The target is phosphoglycolate phosphatase.

Target sequence: MKAQVEAIQGVIFDLDGTLVSSELDFSLIKAQIGCPCEKDLLDYIAQLPSPYMREEAMNIVHQHELQDAQFATILPGVTEAVNALKAKNIPMAIVTRNFDKAAAIKLQNNPLPIETVLTRSDAPAKPDPSALNAIATLWNISASNLLYVGDFLYDIQAAHNANMRACLYAPNMVPVYADQADYVLRDFIELVTLVESYSQKVELC

Starting minibinder sequence: MRRRRRFSARAERFARFLEKVLEDEMSDIYARIIYKFMKIFGLTEDDFDRLIERLRDKFPPEAVDALERLVRRYYEQ

Folding the sequences together gives this model.
């Protein structure tokens, strides 16, 4: 992994576990649908043999996502960091595996000054880089000057598939795959320092 | 005299996005995202029609027609 020396000129965020809390019980959802615990839920549903089966399974996922969305709250330090980046004119966007209605509820209940939001309804789900690539193109900013911030392996993979730097938000336990990220963030407010820094200053955190 | 063809800075950013989509031949993959960006930027159907007309000056008719058709699938009001 080579550190980037150029400034970060834009930041893209995951939603759940990064900007807002999530209490989704994936084990329960998978059990209700018949998805093996080791398989990705969305991939499993996509491979079901009939449109009826896919629709039924997705309705179960949507019901869980809608219920979870009602209770989502802003994570510590997020409002402060996002407002600081906004004040520095750093463009920001959200890319989430949530469907559009759940994402809308979460953001209505937890407003942030981020207008560009792409959901599972808009693009192939992470780690597919399409949503990230589209945002880079919209902003006319080189991928090497963009940072993707998320809390899971798919976020790291999506960022790297888009040739962007990955920042893993891991406030509690640092997962074994953290070594794949370009940066690991334990306190969300430190994101502001990271965005302002060049590689030498950031490596000490 | 006010001209109806002048586009805002946001609309011009969207226009450059559309040009890049056509250059990279990504219209099919990005159609839903294009529609989403139109909504985010508050661009009307008339704005899109005018942008499509401008794109016909630069890009093959078949590619522009495909882009227009793909995005219009999401226009249901």
């Amino acid at each position: 992994m080579k550190a980037q020396v150029e400034a970060i000129q834009g930041v893209i965020f995951d939603l759940d576990g990064t900007l807002v809390s999530s209490e989704l019980d994936f084990s329960l959802i998978k059990a209700q649908i018949g998805c093996p615990c080791e398989k990705d839920l969305l991939d499993y549903i996509a491979q079901l043999p009939s449109p009826y089966m896919r629709e039924e399974a997705m309705n179960i996922v949507h019901q869980h996502e809608l219920q979870d969305a009602q209770f989502a709250t802003i994570l510590p330090g997020v409002t402060e960091a996002v407002n600081a980046l906004k004040a520095k004119n750093i463009p920001m966007a959200i890319v989430t595996r949530n469907f559009d209605k759940a994402a809308a509820i979460k953001l209505q209940n937890n407003p942030l000054p981020i207008e560009t939001v792409l959901t599972r309804s808009d693009a192939p789900a992470k780690p597919d880089p399409s949503a990230l690539n589209a945002i880079a193109t919209l902003w006319n900013i080189s991928a090497s000057n963009l940072l993707y911030v998320g809390d899971f392996l798919y976020d790291i993979q999506a960022a790297h598939n888009a040739n962007m730097r990955a920042c893993l938000y891991a406030p509690n336990m640092v997962p074994v795959y953290a070594d794949q990220a370009d940066y690991v963030l334990r306190d969300f407010i430190e994101l502001v320092t990271l965005v302002e820094s060049y590689s030498q200053k950031v490596e000490l955190c | 005299m006010r001209r109806r063809r002048r586009f805002s800075a946001r609309a011009e950013r969207f226009a450059r996005f559309l040009e890049k989509v056509l250059e990279d031949e990504m219209s099919d993959i990005y159609a839903r995202i294009i529609y989403k960006f139109m909504k985010i930027f508050g661009l009307t159907e008339d704005d899109f029609d005018r942008l499509i007309e401008r794109l016909r000056d630069k890009f093959p008719p078949e590619a522009v027609d495909a882009l227009e058709r793909l995005v219009r699938r999401y226009y249901e009001q």

All structures here, and every verdict on whether binding rises, falls or holds steady, are computed rather than measured.

The first candidate is F17I/F41W. Binder F17, on helix 1, rests against target A134, T137 and L138, and binder F41, on helix 2, also meets L138. The pair is predicted to be severely damaging. I17 reaches only L138, W41 hardly grazes it, and binder K36 and F37 come away from target L118, although binder R32 gains a salt bridge to target D122. Shrinking one hydrophobic side chain while enlarging the other probably spoils the fit around L138.

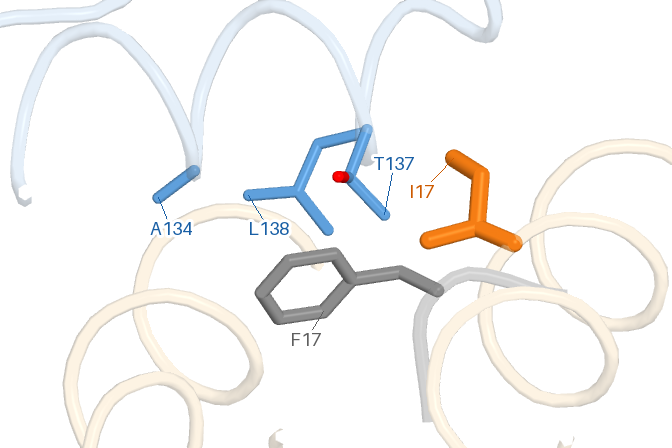
F17I beside target A134, T137 and L138, with the old side chain in gray, the new one in orange and target residues in blue. These views use one predicted model apiece and draw its polar contacts as dashes; some don't hold up in repeat predictions, and the text doesn't count them.

Y30H/K36H/I40Q changes helix 2 of the starting design. Y30 touches target A134, and I40 lies against target E115 and T116. K36 contacts target L118, hydrogen-bonds to the V117 backbone and forms a salt bridge with D122. The modelled interface deteriorates sharply. H30 has no stable partner, and H36 keeps the backbone bond but trades the salt bridge for a hydrogen bond. Q40 adds a bond to the E115 backbone, apparently too little to offset the lost charge pairing and packing.

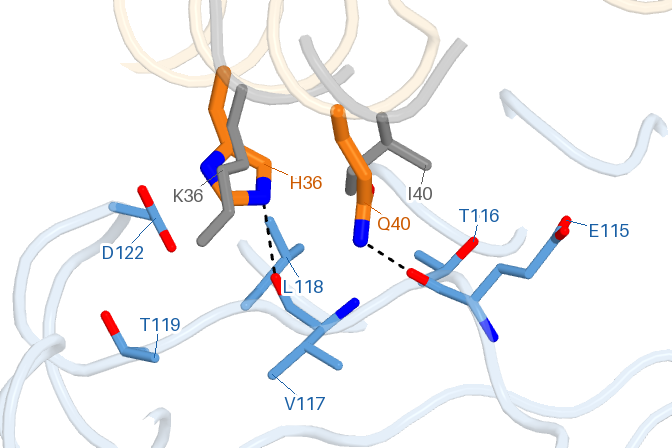
K36H and I40Q with target E115, T116, V117, L118 and D122.

In R13H/I33R, the residues replaced are R13, which leans on target L138, and I33, which sits among target L118, A123 and A134. This combination is predicted to be highly damaging, and the binder can no longer be placed reliably. A plausible cause is that arginine brings a long, charged side chain into a nonpolar patch.

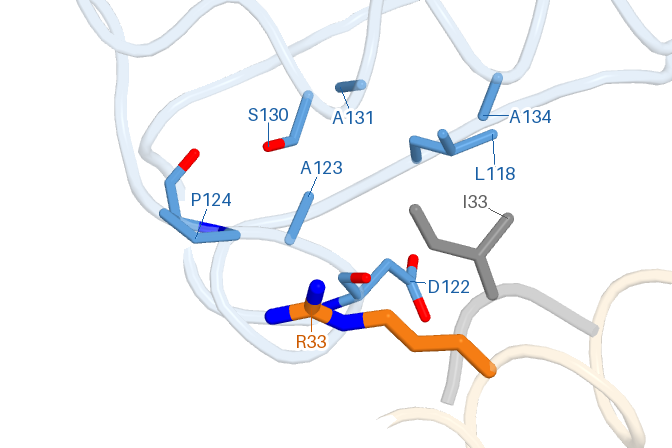
I33R among target residues including L118, A123 and A134.

R10A/I33Q changes the same isoleucine along with R10, the helix 1 salt-bridge partner of target E115. The predicted damage is large, and no trustworthy bound arrangement emerges. Alanine cannot pair with glutamate, and glutamine's amide is costly to bury without hydrogen-bond partners, so either mutation could contribute.

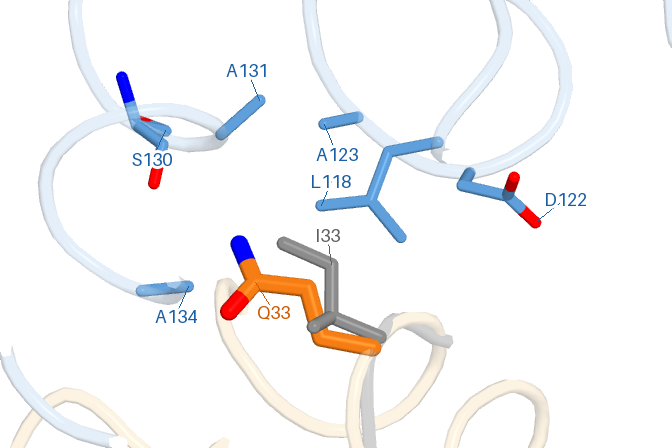
I33Q, laid onto the baseline's pose, near target L118, A123 and A134.

Next comes R13Q/R72K. R13 contacts target L138, while R72, on helix 4, has no consistent contact with the target. The modelled interface improves, and this candidate becomes the baseline. Q13 still rests on L138 and now also hydrogen-bonds to its backbone, while K72 stays out of the interface. The added bond is the likelier explanation, though neither mutation is tested alone.

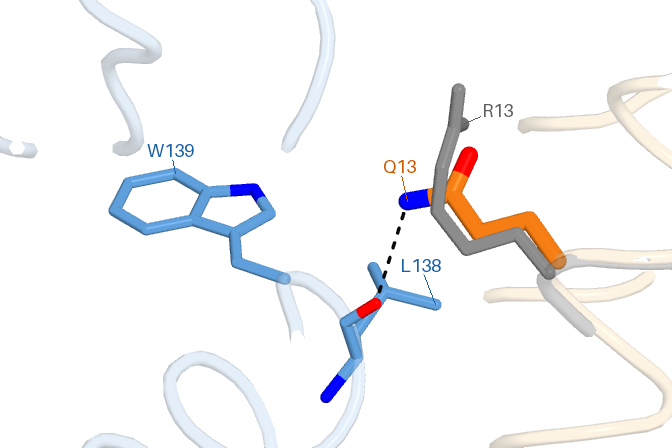
R13Q next to target L138 and W139.

Q13M/Y30S replaces that glutamine and Y30, which in the new baseline lies against target N133 and A134. The pair is predicted to be damaging. M13 touches target L138 and W139 without the backbone bond, and S30 only skims target D122. Binder I29 picks up target A134 and T137, but binder F17 loses A134 and binder I33 loses target L118. The new packing seems not to repay the loss of a hydrogen bond and an aromatic ring.

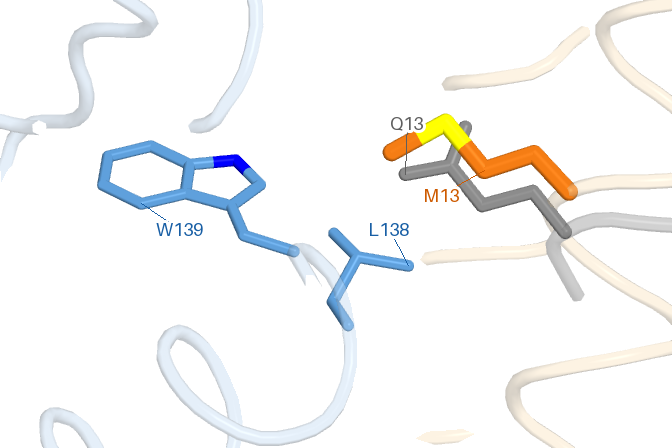
Q13M with target L138 and W139.

Q13V/F41R alters two residues that both contact target L138. Here the modelled interface deteriorates badly. Neither replacement does more than brush L138, binder R10 loses its salt bridge to target E115, and binder K36 leaves target L118. Valine is short and has no side-chain hydrogen-bond donor, and a charged arginine is probably a poor neighbour for leucine.

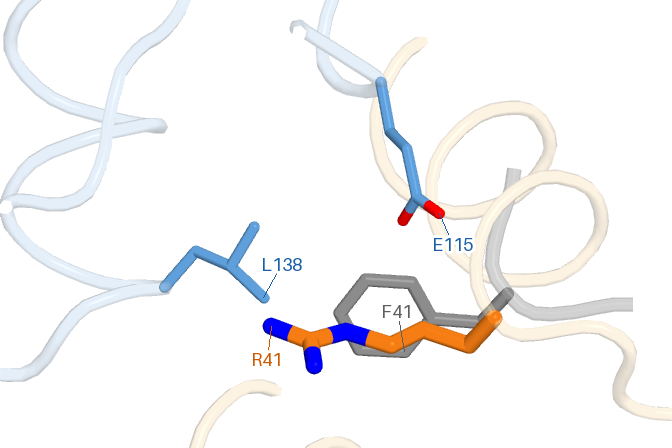
F41R alongside target E115 and L138.

In R16Y/R32E/I40E, R16 starts without a stable target partner. R32 hydrogen-bonds to the backbone of target S121 and pairs with D122, and I40 touches target E115. The set is predicted to be strongly damaging, leaving the binder's position uncertain. Charge repulsion is a reasonable inference, since both new glutamates would face acidic target residues.

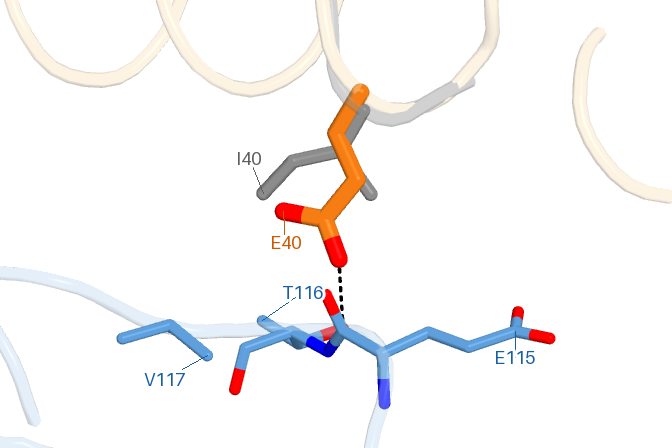
I40E near target E115, T116 and V117.

R10K/K20I changes the arginine paired with target E115 and the helix 1 lysine resting on target T137. The modelled interface deteriorates markedly. I20 still touches T137, but K10 makes no lasting contact, and binder Q13 stops packing against target L138. Positive charge alone may not be enough at position 10, where arginine offers more reach and a broader hydrogen-bonding group than lysine.

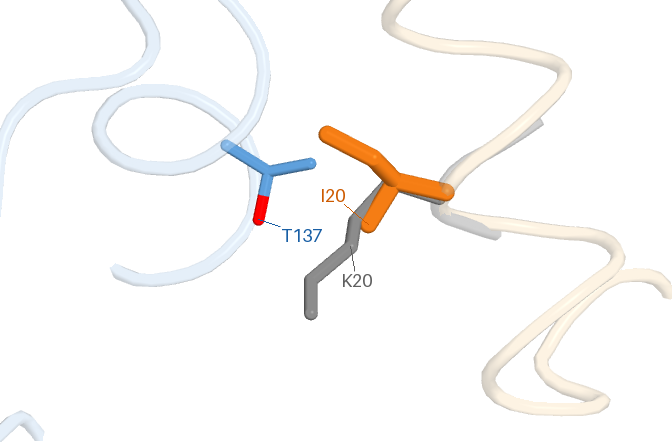
K20I beside target T137.

Q13L/Y30K/K36Y involves both interface helices. Q13 bonds to the backbone of target L138, Y30 covers target N133 and A134, and K36 engages target V117, L118 and D122. Together the mutations are predicted to be very damaging. With no dependable pose, contacts cannot explain this, though leucine cannot reproduce glutamine's hydrogen bond, nor tyrosine the lysine's salt bridge.

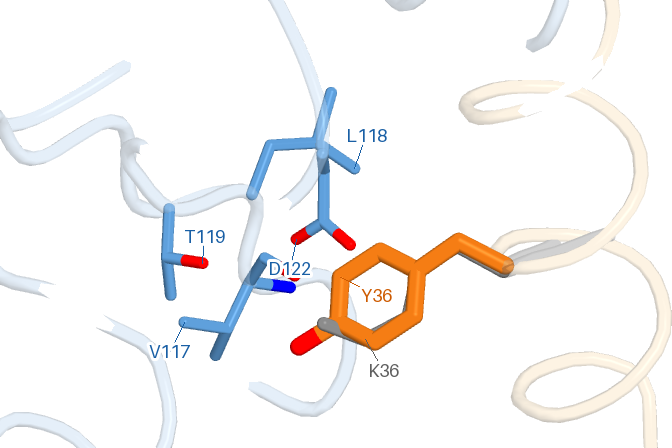
K36Y, superimposed on the baseline's pose, with target V117, L118, T119 and D122.

Of the residues changed in R16D/F17Y/M26L, only F17 has steady target contacts, with A134, T137 and L138. The result is a large deterioration of the modelled interface. D16 and L26 remain unengaged, and Y17 keeps T137 and L138 but loses A134. Binder Y30 also loses A134, and binder Q13 loses its packing on L138. The added hydroxyl may shift the ring, although indirect effects of the other mutations cannot be excluded.

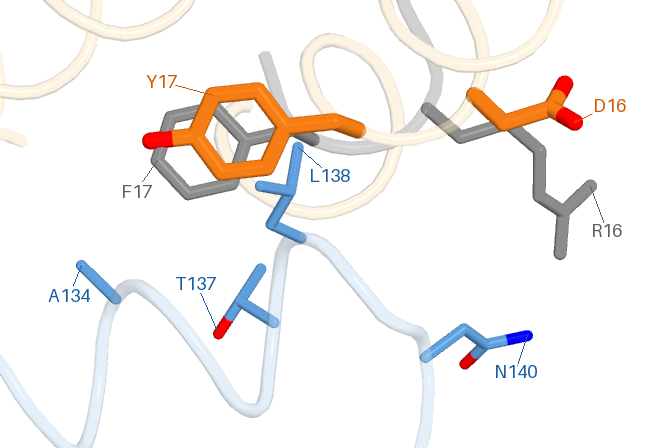
F17Y and R16D with target A134, T137, L138 and N140.

R10Q/I40V changes two neighbours of target E115: R10 pairs with its charge and I40 lies against it. This candidate is predicted to be severely damaging. V40 retains its contact, whereas Q10 finds no stable partner. Elsewhere the contacts reshuffle, with binder R32 gaining a salt bridge to target D100 and binder I33 trading target A123 for D122. Losing the E115 salt bridge is the most direct suspect.

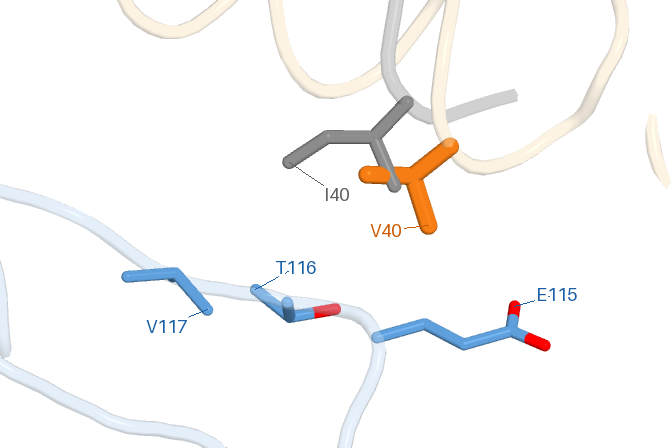
I40V against target E115, T116 and V117.

In K20R/F37I/P61A, K20 touches target T137, F37 on helix 2 spans target L118, A134, I135 and L138, and P61 on helix 4 has no regular target contact. The combination is predicted to be advantageous and is carried forward as the baseline. R20 hydrogen-bonds to the backbones of T137 and L138 and lies against T137 and target N140. I37 touches only L138, A61 stays unengaged, binder Q13 loses its L138 contacts, and binder F17 loses A134. Arginine can donate to several carbonyls at the end of a helix, which may outweigh these losses, but its contribution is not isolated.

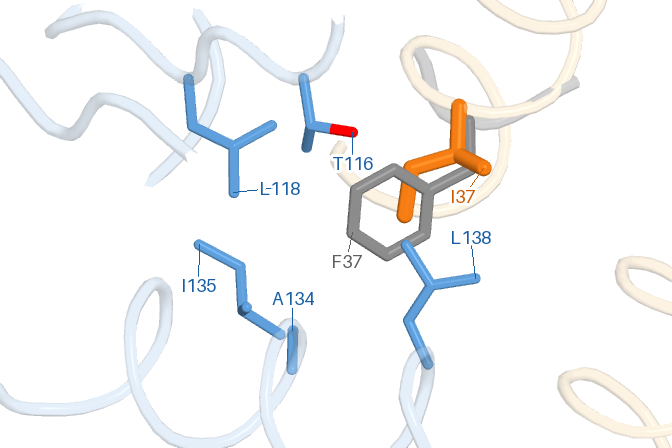
F37I amid target T116, L118, A134, I135 and L138.

I29V/I37L modifies I29, which only grazes target S130, and the new I37 against target L138. The pair is predicted to be tolerated, with essentially no change, so the baseline stays. Both replacements keep those contacts, while binder R20 and R32 lose packing on target T137 and S121, respectively. Position 37 appears to accept either aliphatic shape.

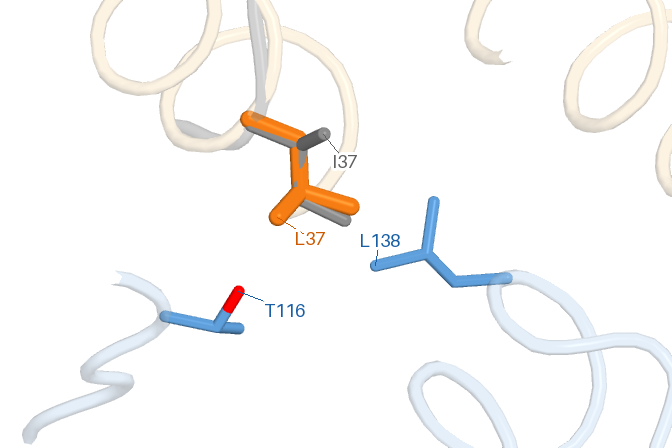
I37L with target T116 and L138.

R10Y/F17Y/R20M runs along helix 1, where R10 pairs with target E115, F17 rests on target T137 and L138, and R20 bonds to their backbones. The modelled interface deteriorates steeply. Y10 makes a hydrogen bond in place of the salt bridge, Y17 keeps the ring's contacts, and M20 merely touches T137. Binder Y30 also loses target N133. Giving up the polar interactions of both arginines probably accounts for much of the decline.

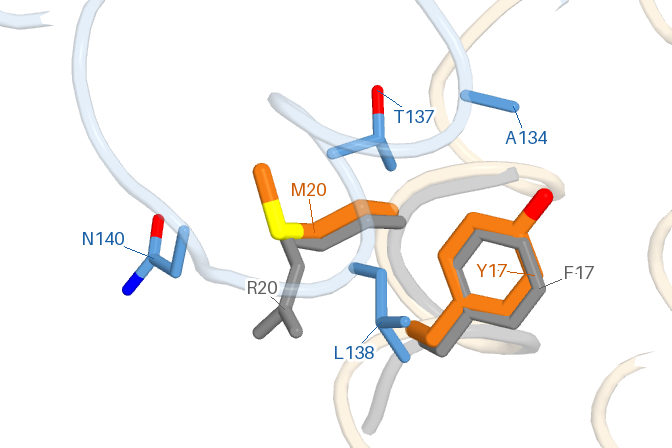
R20M and F17Y near target A134, T137, L138 and N140.

R20L/I33H/K36L replaces the backbone-bonding R20, the I33 seated among target L118, A123 and A134, and the K36 paired with target D122. It is predicted to be heavily damaging and yields no credible placement. Leucine side chains cannot supply the lost polar bonds, and histidine may be too polar for the patch around position 33.

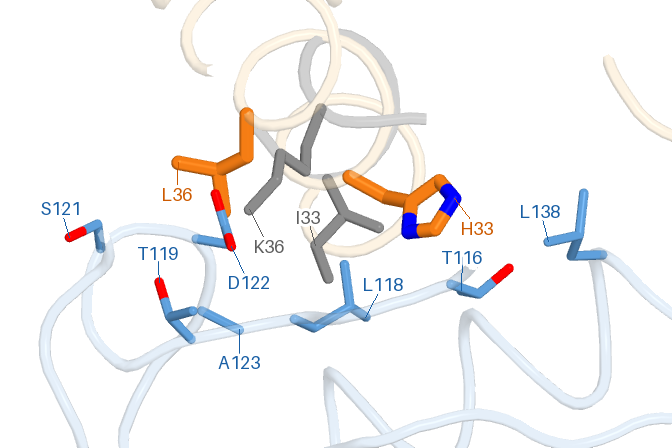
I33H and K36L, laid onto the baseline's pose, with target residues including L118, D122 and A123.

R20Q/I33L/K36E starts from those same residues and contacts. The mutations are predicted to be very damaging, and the bound geometry is too uncertain to read. E36 would put a negative charge beside target D122, a likely penalty, but the shorter Q20 and differently branched L33 may also matter.

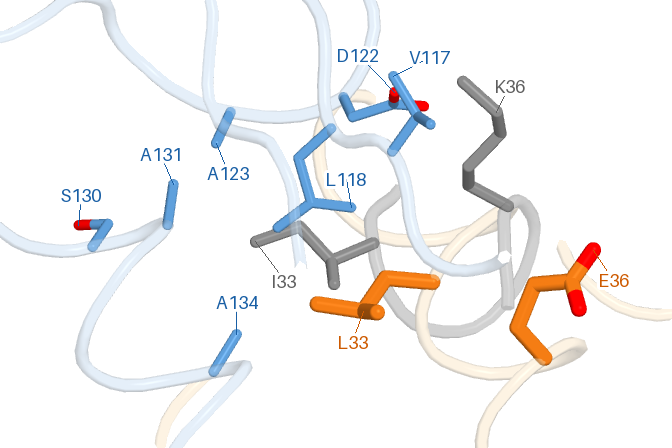
I33L and K36E with target V117, L118, D122, A123 and A134.

The best design overall carries R13Q/K20R/F37I/P61A/R72K. Its interface is modelled with confidence and is predicted to be greatly improved over the start.

Final sequence: MRRRRRFSARAEQFARFLERVLEDEMSDIYARIIYKIMKIFGLTEDDFDRLIERLRDKFPAEAVDALERLVKRYYEQ

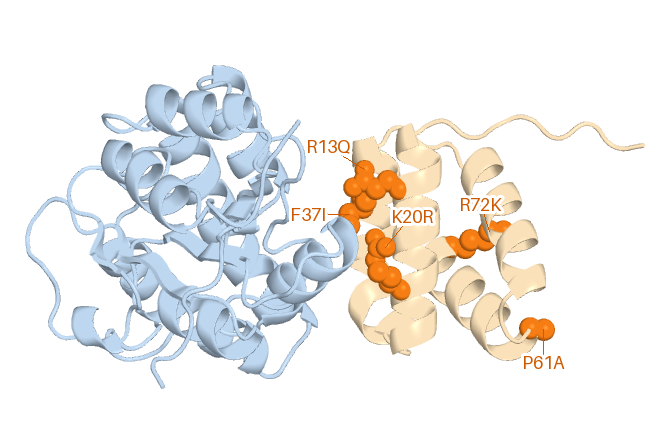
The whole final complex, with the target in pale blue, the binder in pale orange and side chains that differ from the start as orange spheres.

For this target, the predictions favor a hydrophobic centre bordered by positively charged side chains. In the centre, binder I33 sits among target L118, A123 and A134, binder F17, I37 and F41 gather around target L138, and binder Y30 covers target N133 and A134. Leucine also serves at position 37. At the border, binder R10 pairs with target E115, with binder I40 packed alongside. Binder R32 and K36 flank target D122 and bond to the nearby loop backbone, while binder R20 bonds to the backbone of target T137 and L138. Glutamine at position 13 reaches that backbone only before K20R/F37I/P61A, so its final role is unclear.

The predictions disfavor acidic residues facing target E115 or D122, polar residues at binder position 33, and replacements of binder R10, F17, R20, Y30, K36, I40 or F41. Because every candidate combines mutations, these single-position preferences remain inferences.